Substitutions in a minibinder against ribose-5-phosphate isomerase B

The binder covers a surface made of an exposed strand, its adjoining loops and the face of a neighboring helix, with nonpolar side chains set among amides and acidic groups. This surface belongs to the probable ribose-5-phosphate isomerase B of Mycoplasma pneumoniae, and the binder is a 72-residue protein that meets it with two helices. All structures and effects here come from computational prediction, so real binding may differ.

Target sequence: MQMNHPIYIASDHTGLELKSLVIKHLEQQKLQVIDLGPTELDPLDDYPDYAFLLAQTMQANPNSLGILICGTGVGVCMAANKAKGILAALVVDSKTAALARQHDDANVLCLSSRFVVPEENIKIVDEFLQAQFEGGRHSKRVGKIIAYEREK

Starting binder sequence: SREERIAYYKRMFKKNEKKLRKLLRQLLKVDLKSGGKPSKKAKKRMAKLKRQIKKTIRKLNMYWNRLMKALQ

In silico complex, binder last:
């Protein structure tokens, strides 16, 4: 992988252990990963806050990728998709992970800490990061999403 | 030495990572409190925080690149 772009990662309280495993995995591959938190348990944590923190960072650093973790992955995905320039994808199966990048130009990967085992989540991360947007006919469909967001 | 440089770059990367988390939480707090209609004072503070965030991101990239070079 010839990626020079940082990978930002955040989770809610349910994803602390998985986040640590993903960070370790990416560091072993010499990929730039930046942990946006939390670094310790905070029982008052709200998953939308971490999704917004990650989105704001990516908006300040174009061409970055993001990883968000919560219990199901659904909440962080919904919150992240409210931010301009974010195309977040919830992926629960490594067989479809690459397609989120290839077909939909997803720039944020959302993972489930409670319903996908860690080994599968690591495979999902690898497949997502190794894939690239294919363009072509997919550009028109993604363009509709971007145009709709811009109007708001 | 090489090992001392590696330790320094790791330390500086972690320091700036922590600073980034702090700045982002401050920005988010102002943004959420404003509810989409920030006051003139809030807009000015948010702009200042965004400049600090970009500077911190540049430092993270710099120390990462130095670390990768030292590990080669």
């Amino acid at each position: 992988m010839q990626m020079n772009h940082p990978i930002y990662i955040a989770s809610d309280h349910t994803g602390l252990e998985l986040k640590s495993l993903v960070i370790k995995h990416l560091e072993q591959q010499k990929l730039q990963v930046i942990d946006l938190g939390p670094t310790e348990l905070d029982p008052l944590d709200d998953y939308p806050d971490y999704a917004f923190l990650l989105a704001q960072t990516m908006q300040a650093n174009p061409n970055s990728l993001g990883i968000l973790i919560c219990g199901t992955g659904v909440g962080v995905c919904m919150a992240a998709n409210k931010a301009k320039g974010i195309l977040a994808a919830l992926v629960v199966d490594s067989k479809t992970a690459a397609l989120a990048r290839q077909h939909d130009d997803a720039n944020v990967l959302c993972l489930s800490s409670r319903f996908v085992v860690p080994e599968e989540n690591i495979k999902i991360v690898d497949e997502f990061l190794q894939a690239q947007f294919e363009g072509g006919r997919h550009s028109k469909r993604v363009g509709k999403i971007i145009a709709y967001e811009r109007e708001k | 030495s090489r090992e001392e440089r590696i330790a320094y770059y790791k330390r500086m990367f972690k320091k700036n990572e922590k600073k980034l988390r702090k700045l982002l939480r401050q920005l988010l707090k102002v943004d959420l409190k404003s509810g989409g209609k920030p006051s003139k004072k809030a807009k000015k503070r948010m702009a200042k925080l965004k400049r600090q965030i970009k500077k911190t991101i540049r430092k993270l990239n710099m120390y990462w690149n130095r670390l990768m070079k030292a590990l080669q």

Each design makes one substitution in the incumbent, the best binder so far, and is compared with it.

What does W64D do, given that the tryptophan on the binder's second helix rests against target K30, L31 and Q32?

Result: Predicted affinity falls sharply, and the starting binder remains the incumbent. The variant cannot be placed reliably on the target. A short, charged aspartate probably cannot replace the broad nonpolar face of the ring, even with a target lysine nearby.

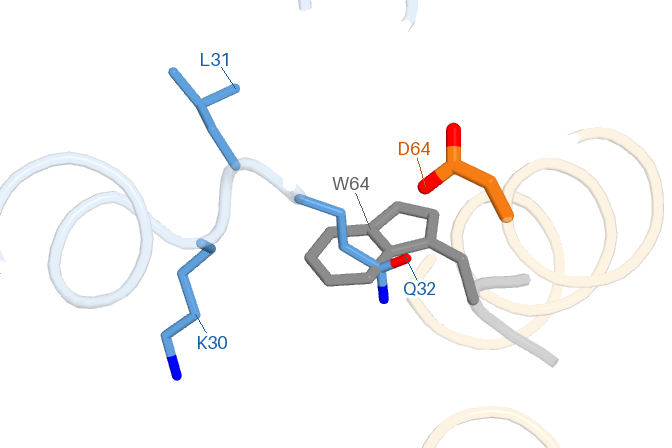
W64D is shown with the old side chain in gray, the new one in orange and target K30, L31 and Q32 in blue. The close-ups each come from a single predicted structure, whose polar contacts are dashed; the description keeps to bonds found in a majority of the models.

How does W64T fare, with a small, uncharged side chain replacing the ring that covers target K30, L31 and Q32?

Result: Predicted affinity is again much lower, so W64 stays. No dependable binding arrangement emerges. Since threonine is neutral, the lost ring is a likelier explanation for both outcomes than the charge of aspartate alone.

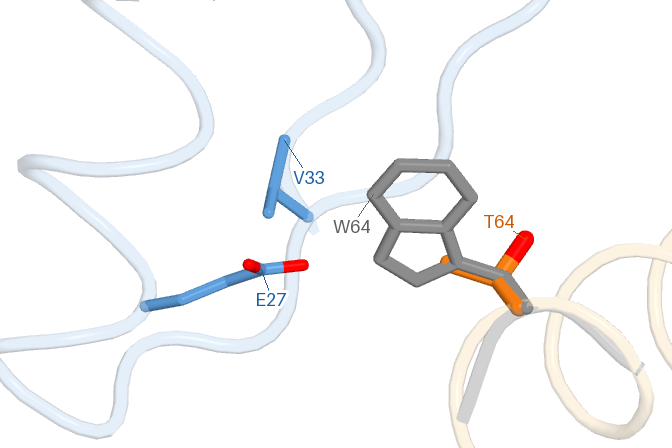
W64T is shown near target E27 and V33, with the old binder laid onto the new pose.

Binder I57, also on the second helix, sits against target A60 and N61. What is the effect of I57W?

Result: The substitution is predicted to be very harmful and is dropped. The modelled complex is too uncertain for new contacts to be read. Tryptophan may simply be too bulky for the space where isoleucine meets the end of the target helix.

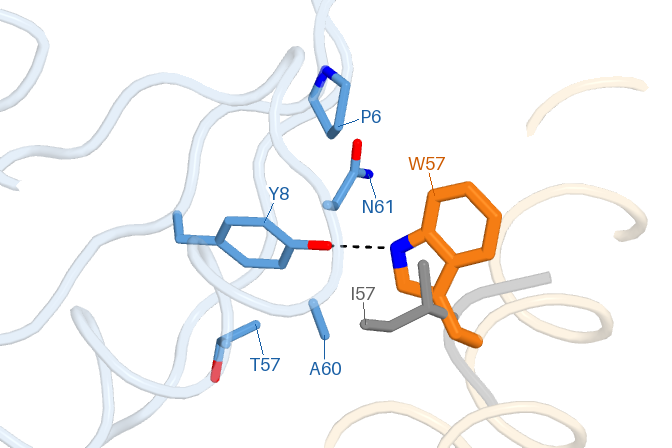
I57W is shown with target P6, Y8, T57, A60 and N61.

On the binder's first helix, F13 lies against Q32 and I34 of the target strand. What follows from F13H, which brings a smaller, polar ring?

Result: Predicted affinity rises, and this design becomes the incumbent. H13 gives up I34 but stays against Q32 and forms a hydrogen bond with it. Farther along, binder R25 gains a salt bridge to target D45. A polar ring plausibly suits the glutamine amide, though the gain could also reflect a small shift of the whole helix.

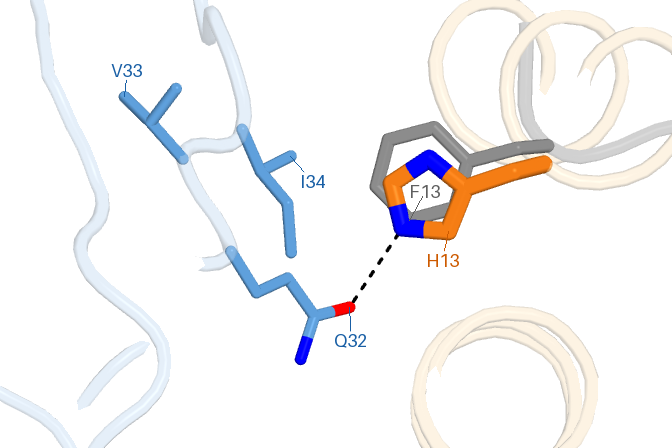
F13H is shown beside target Q32, V33 and I34.

Binder D31, on the first helix, only grazes target Q56. What does the charge reversal D31K do?

Result: The predicted effect is positive, and K31 is carried forward with H13. Lysine makes equally little contact with Q56, so direct contacts do not explain the gain. One possibility is that removing a negative charge eases repulsion from acidic target residues such as D49.

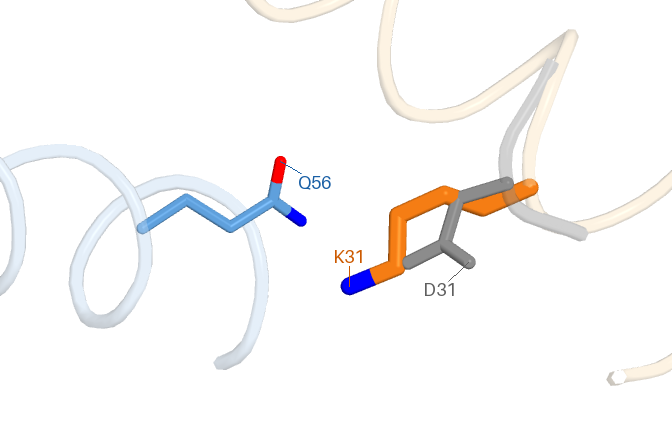
D31K is shown with target Q56.

Binder L24 reaches from the first helix to target L36 and L53. What happens when L24A trims it to a methyl group?

Result: The substitution is computed to be favorable and joins the incumbent. A24 loses those side-chain contacts but makes a backbone hydrogen bond to target Q56. Binder L20 now meets target T57, and binder R25 lies against target L53. The smaller residue probably lets the helix settle closer, so that its neighbors engage more of the surface.

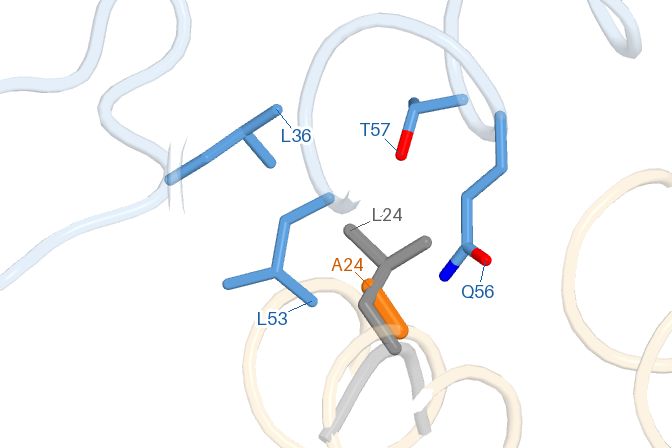
L24A is shown among target L36, L53, Q56 and T57.

Binder L60, on the second helix, touches target I34. How does L60Y compare?

Result: Predicted affinity is far lower, and L60 is kept. The binder no longer has a well-defined position on the target. Leucine is a natural nonpolar partner for isoleucine, whereas the longer, rigid tyrosine may crowd the strand or bury its hydroxyl without a partner.

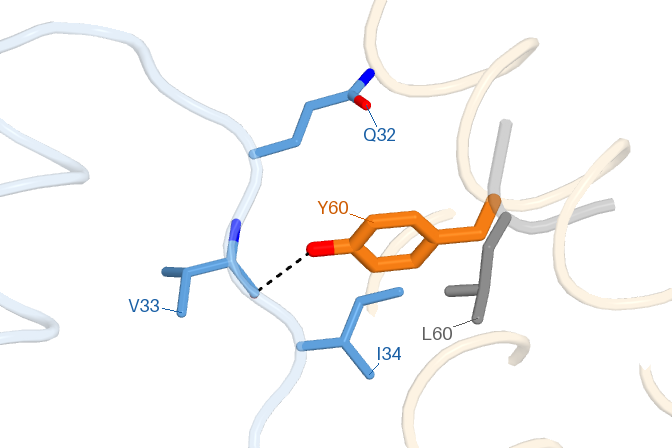
L60Y is shown beside target Q32, V33 and I34.

Binder R21, on the first helix, hydrogen bonds to the backbone of target D35 and lies along D35, L36 and T39. What comes of R21T?

Result: The predicted effect is negative, so the incumbent stands. Of the arginine's partners, threonine keeps only L36. New contacts from binder L20 to target Y8 and binder A24 to target L53, and a hydrogen bond from binder R25 to target Y50, do not compensate. Arginine's length probably matters for both reaching the backbone and covering the loop.

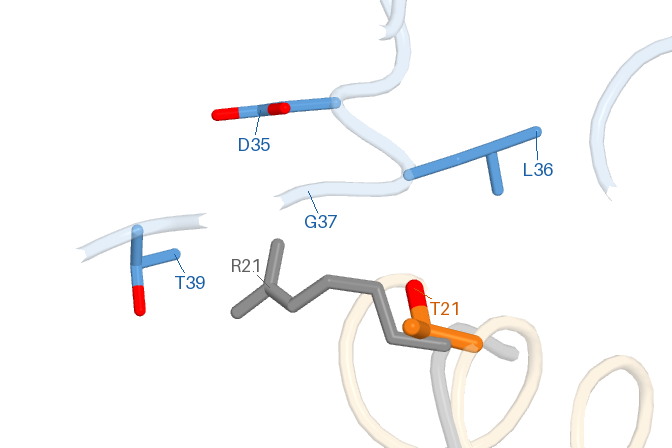
R21T is shown with target D35, L36, G37 and T39.

Binder K31 makes only glancing contact with target Q56. What does K31T do by making this position neutral?

Result: Predicted affinity is about the same, and K31 remains. T31 hydrogen bonds to Q56, while binder A24 loses its own bond to that residue. A24 replaces binder R25 against target L53, and binder L32 reaches target F52. That threonine matches lysine suggests that the earlier gain owes more to losing aspartate than to adding a positive charge.

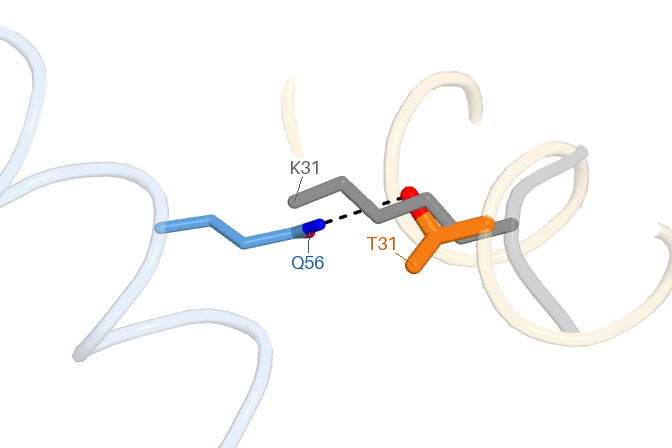
K31T is shown with target Q56.

On the second helix, binder N61 hydrogen bonds to target Q32. What is the effect of lengthening it through N61Q?

Result: The substitution is predicted to be harmless, but it offers no advantage and is not adopted. Glutamine keeps the bond to Q32. Binder L60 gains a backbone hydrogen bond to that same residue, binder R25 trades its contact with target L53 for a bond to Y50, and binder R21 packs less against target D35. Either amide length seems able to reach its partner.

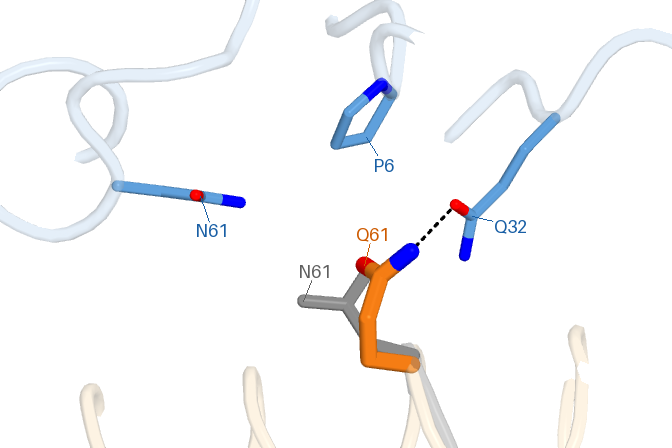
Binder N61Q is shown with target P6, Q32 and N61.

Binder H13 both touches and hydrogen bonds to target Q32. How does H13Q, with a flexible amide in place of the ring, compare?

Result: The predicted effect is neutral, and H13 stays. Q13 hardly reaches Q32. Binder E17 loses its hydrogen bond to the backbone of target D35 and sits near that residue's like charge. Meanwhile, binder A24 meets target L53, and binder R25 leaves L53 to bond with target Y50. These shifts may offset one another, or the histidine's bond may be worth little.

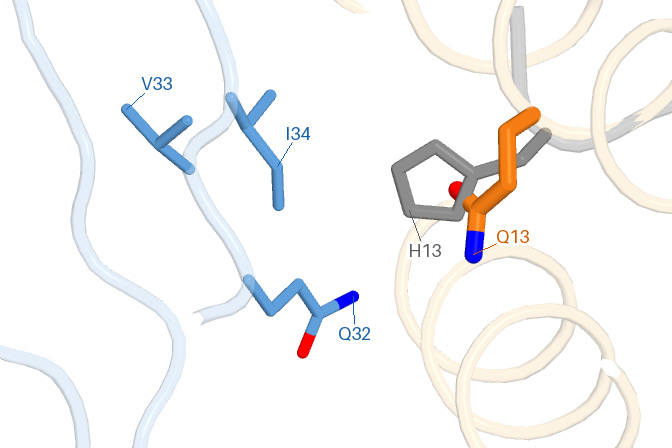
H13Q is shown beside target Q32, V33 and I34.

Binder W64 still covers target K30, L31 and Q32. What happens with W64F?

Result: Predicted affinity holds roughly steady, and the incumbent keeps W64. Phenylalanine retains L31 and Q32 but loses K30. Binder A24 takes over target L53 from binder R25, which forms a salt bridge with target D45 and a hydrogen bond with target Y50. Set beside aspartate and threonine, this suggests that a sizeable nonpolar ring is enough, with no special need for tryptophan.

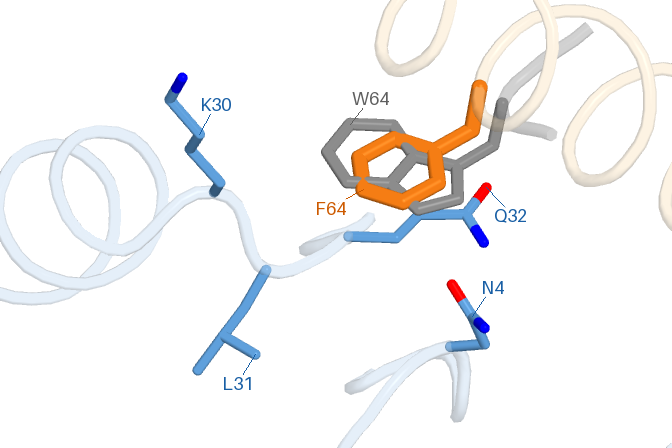
W64F is shown with target N4, K30, L31 and Q32.

What does H13F do, restoring the original ring in place of the histidine that bonds to target Q32?

Result: Predicted affinity is essentially unchanged, so H13 is retained. F13 rests on Q32 without a hydrogen bond, binder E17 loses contact with target I34, and binder A24 replaces R25 against target L53. Histidine's earlier advantage does not show with K31 and A24 present, which suggests that its value depends on the rest of the binder.

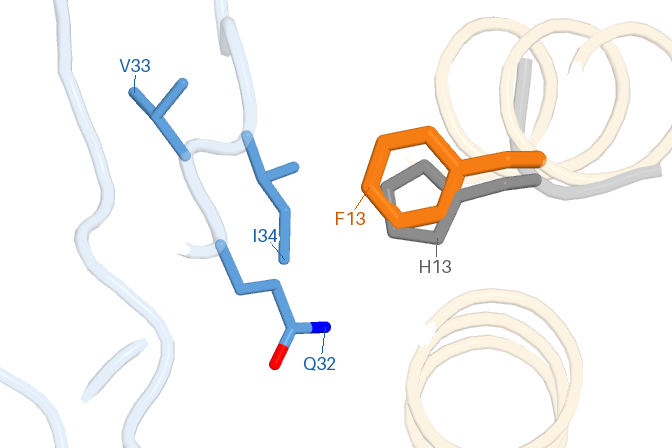
H13F is shown beside target Q32, V33 and I34.

How does H13L fare, exchanging the ring that touches and bonds to target Q32 for an aliphatic side chain?

Result: The substitution is computed to be neutral, and the incumbent is unchanged. L13 has no consistent contact with the target. Binder N61 loses its bond to target Q32, and binder E17 loses its bond to the backbone of target D35 while lying near that residue's negative charge. In exchange, binder R25 bonds to target Y50 and binder L60 makes a backbone bond to target Q32. In this setting, the interface appears not to depend on position 13.

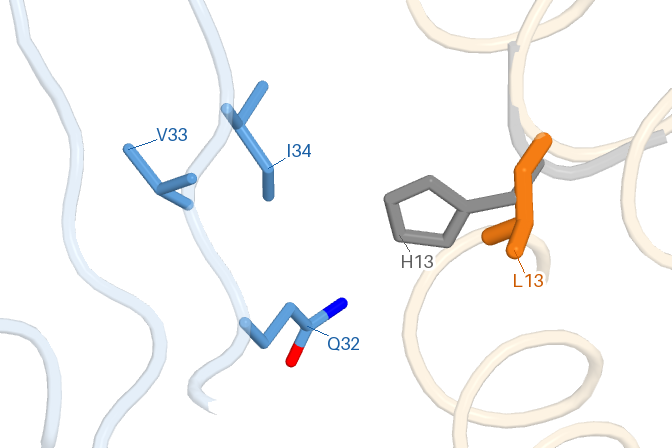
H13L is shown beside target Q32, V33 and I34.

The best design overall carries F13H, L24A and D31K. Its predicted affinity is much higher than that of the starting binder, and its interface is modelled with confidence.

Final binder sequence: SREERIAYYKRMHKKNEKKLRKLARQLLKVKLKSGGKPSKKAKKRMAKLKRQIKKTIRKLNMYWNRLMKALQ

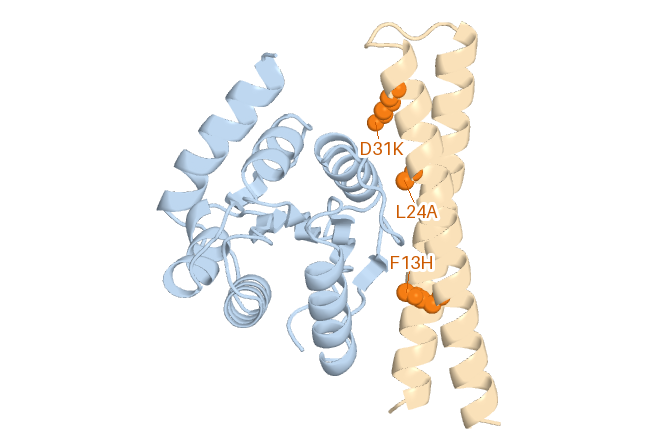
The whole final complex is shown with the target in pale blue, the binder in pale orange and the side chains that differ from the start as orange spheres.

Against this target, the predictions favor closely fitted nonpolar side chains on the binder's second helix: an aromatic ring at 64 over target L31 and Q32, leucine at 60 against target I34, and isoleucine at 57 against target A60 and N61. Either asparagine or glutamine at binder position 61 supplies a hydrogen bond to target Q32.

On the first helix, they favor a long arginine at 21 to reach the backbone of target D35, a small alanine at 24, and lysine or threonine at 31. Position 13 accepts varied side chains once the others are in place. Binder L20, L27 and L28 cover target L36 and the helix face from D49 to T57, though their importance is untested. The substitutions to avoid, by prediction, are small polar residues at 64, bulky aromatics at 57 or 60, a short side chain at 21 and a return to aspartate at 31.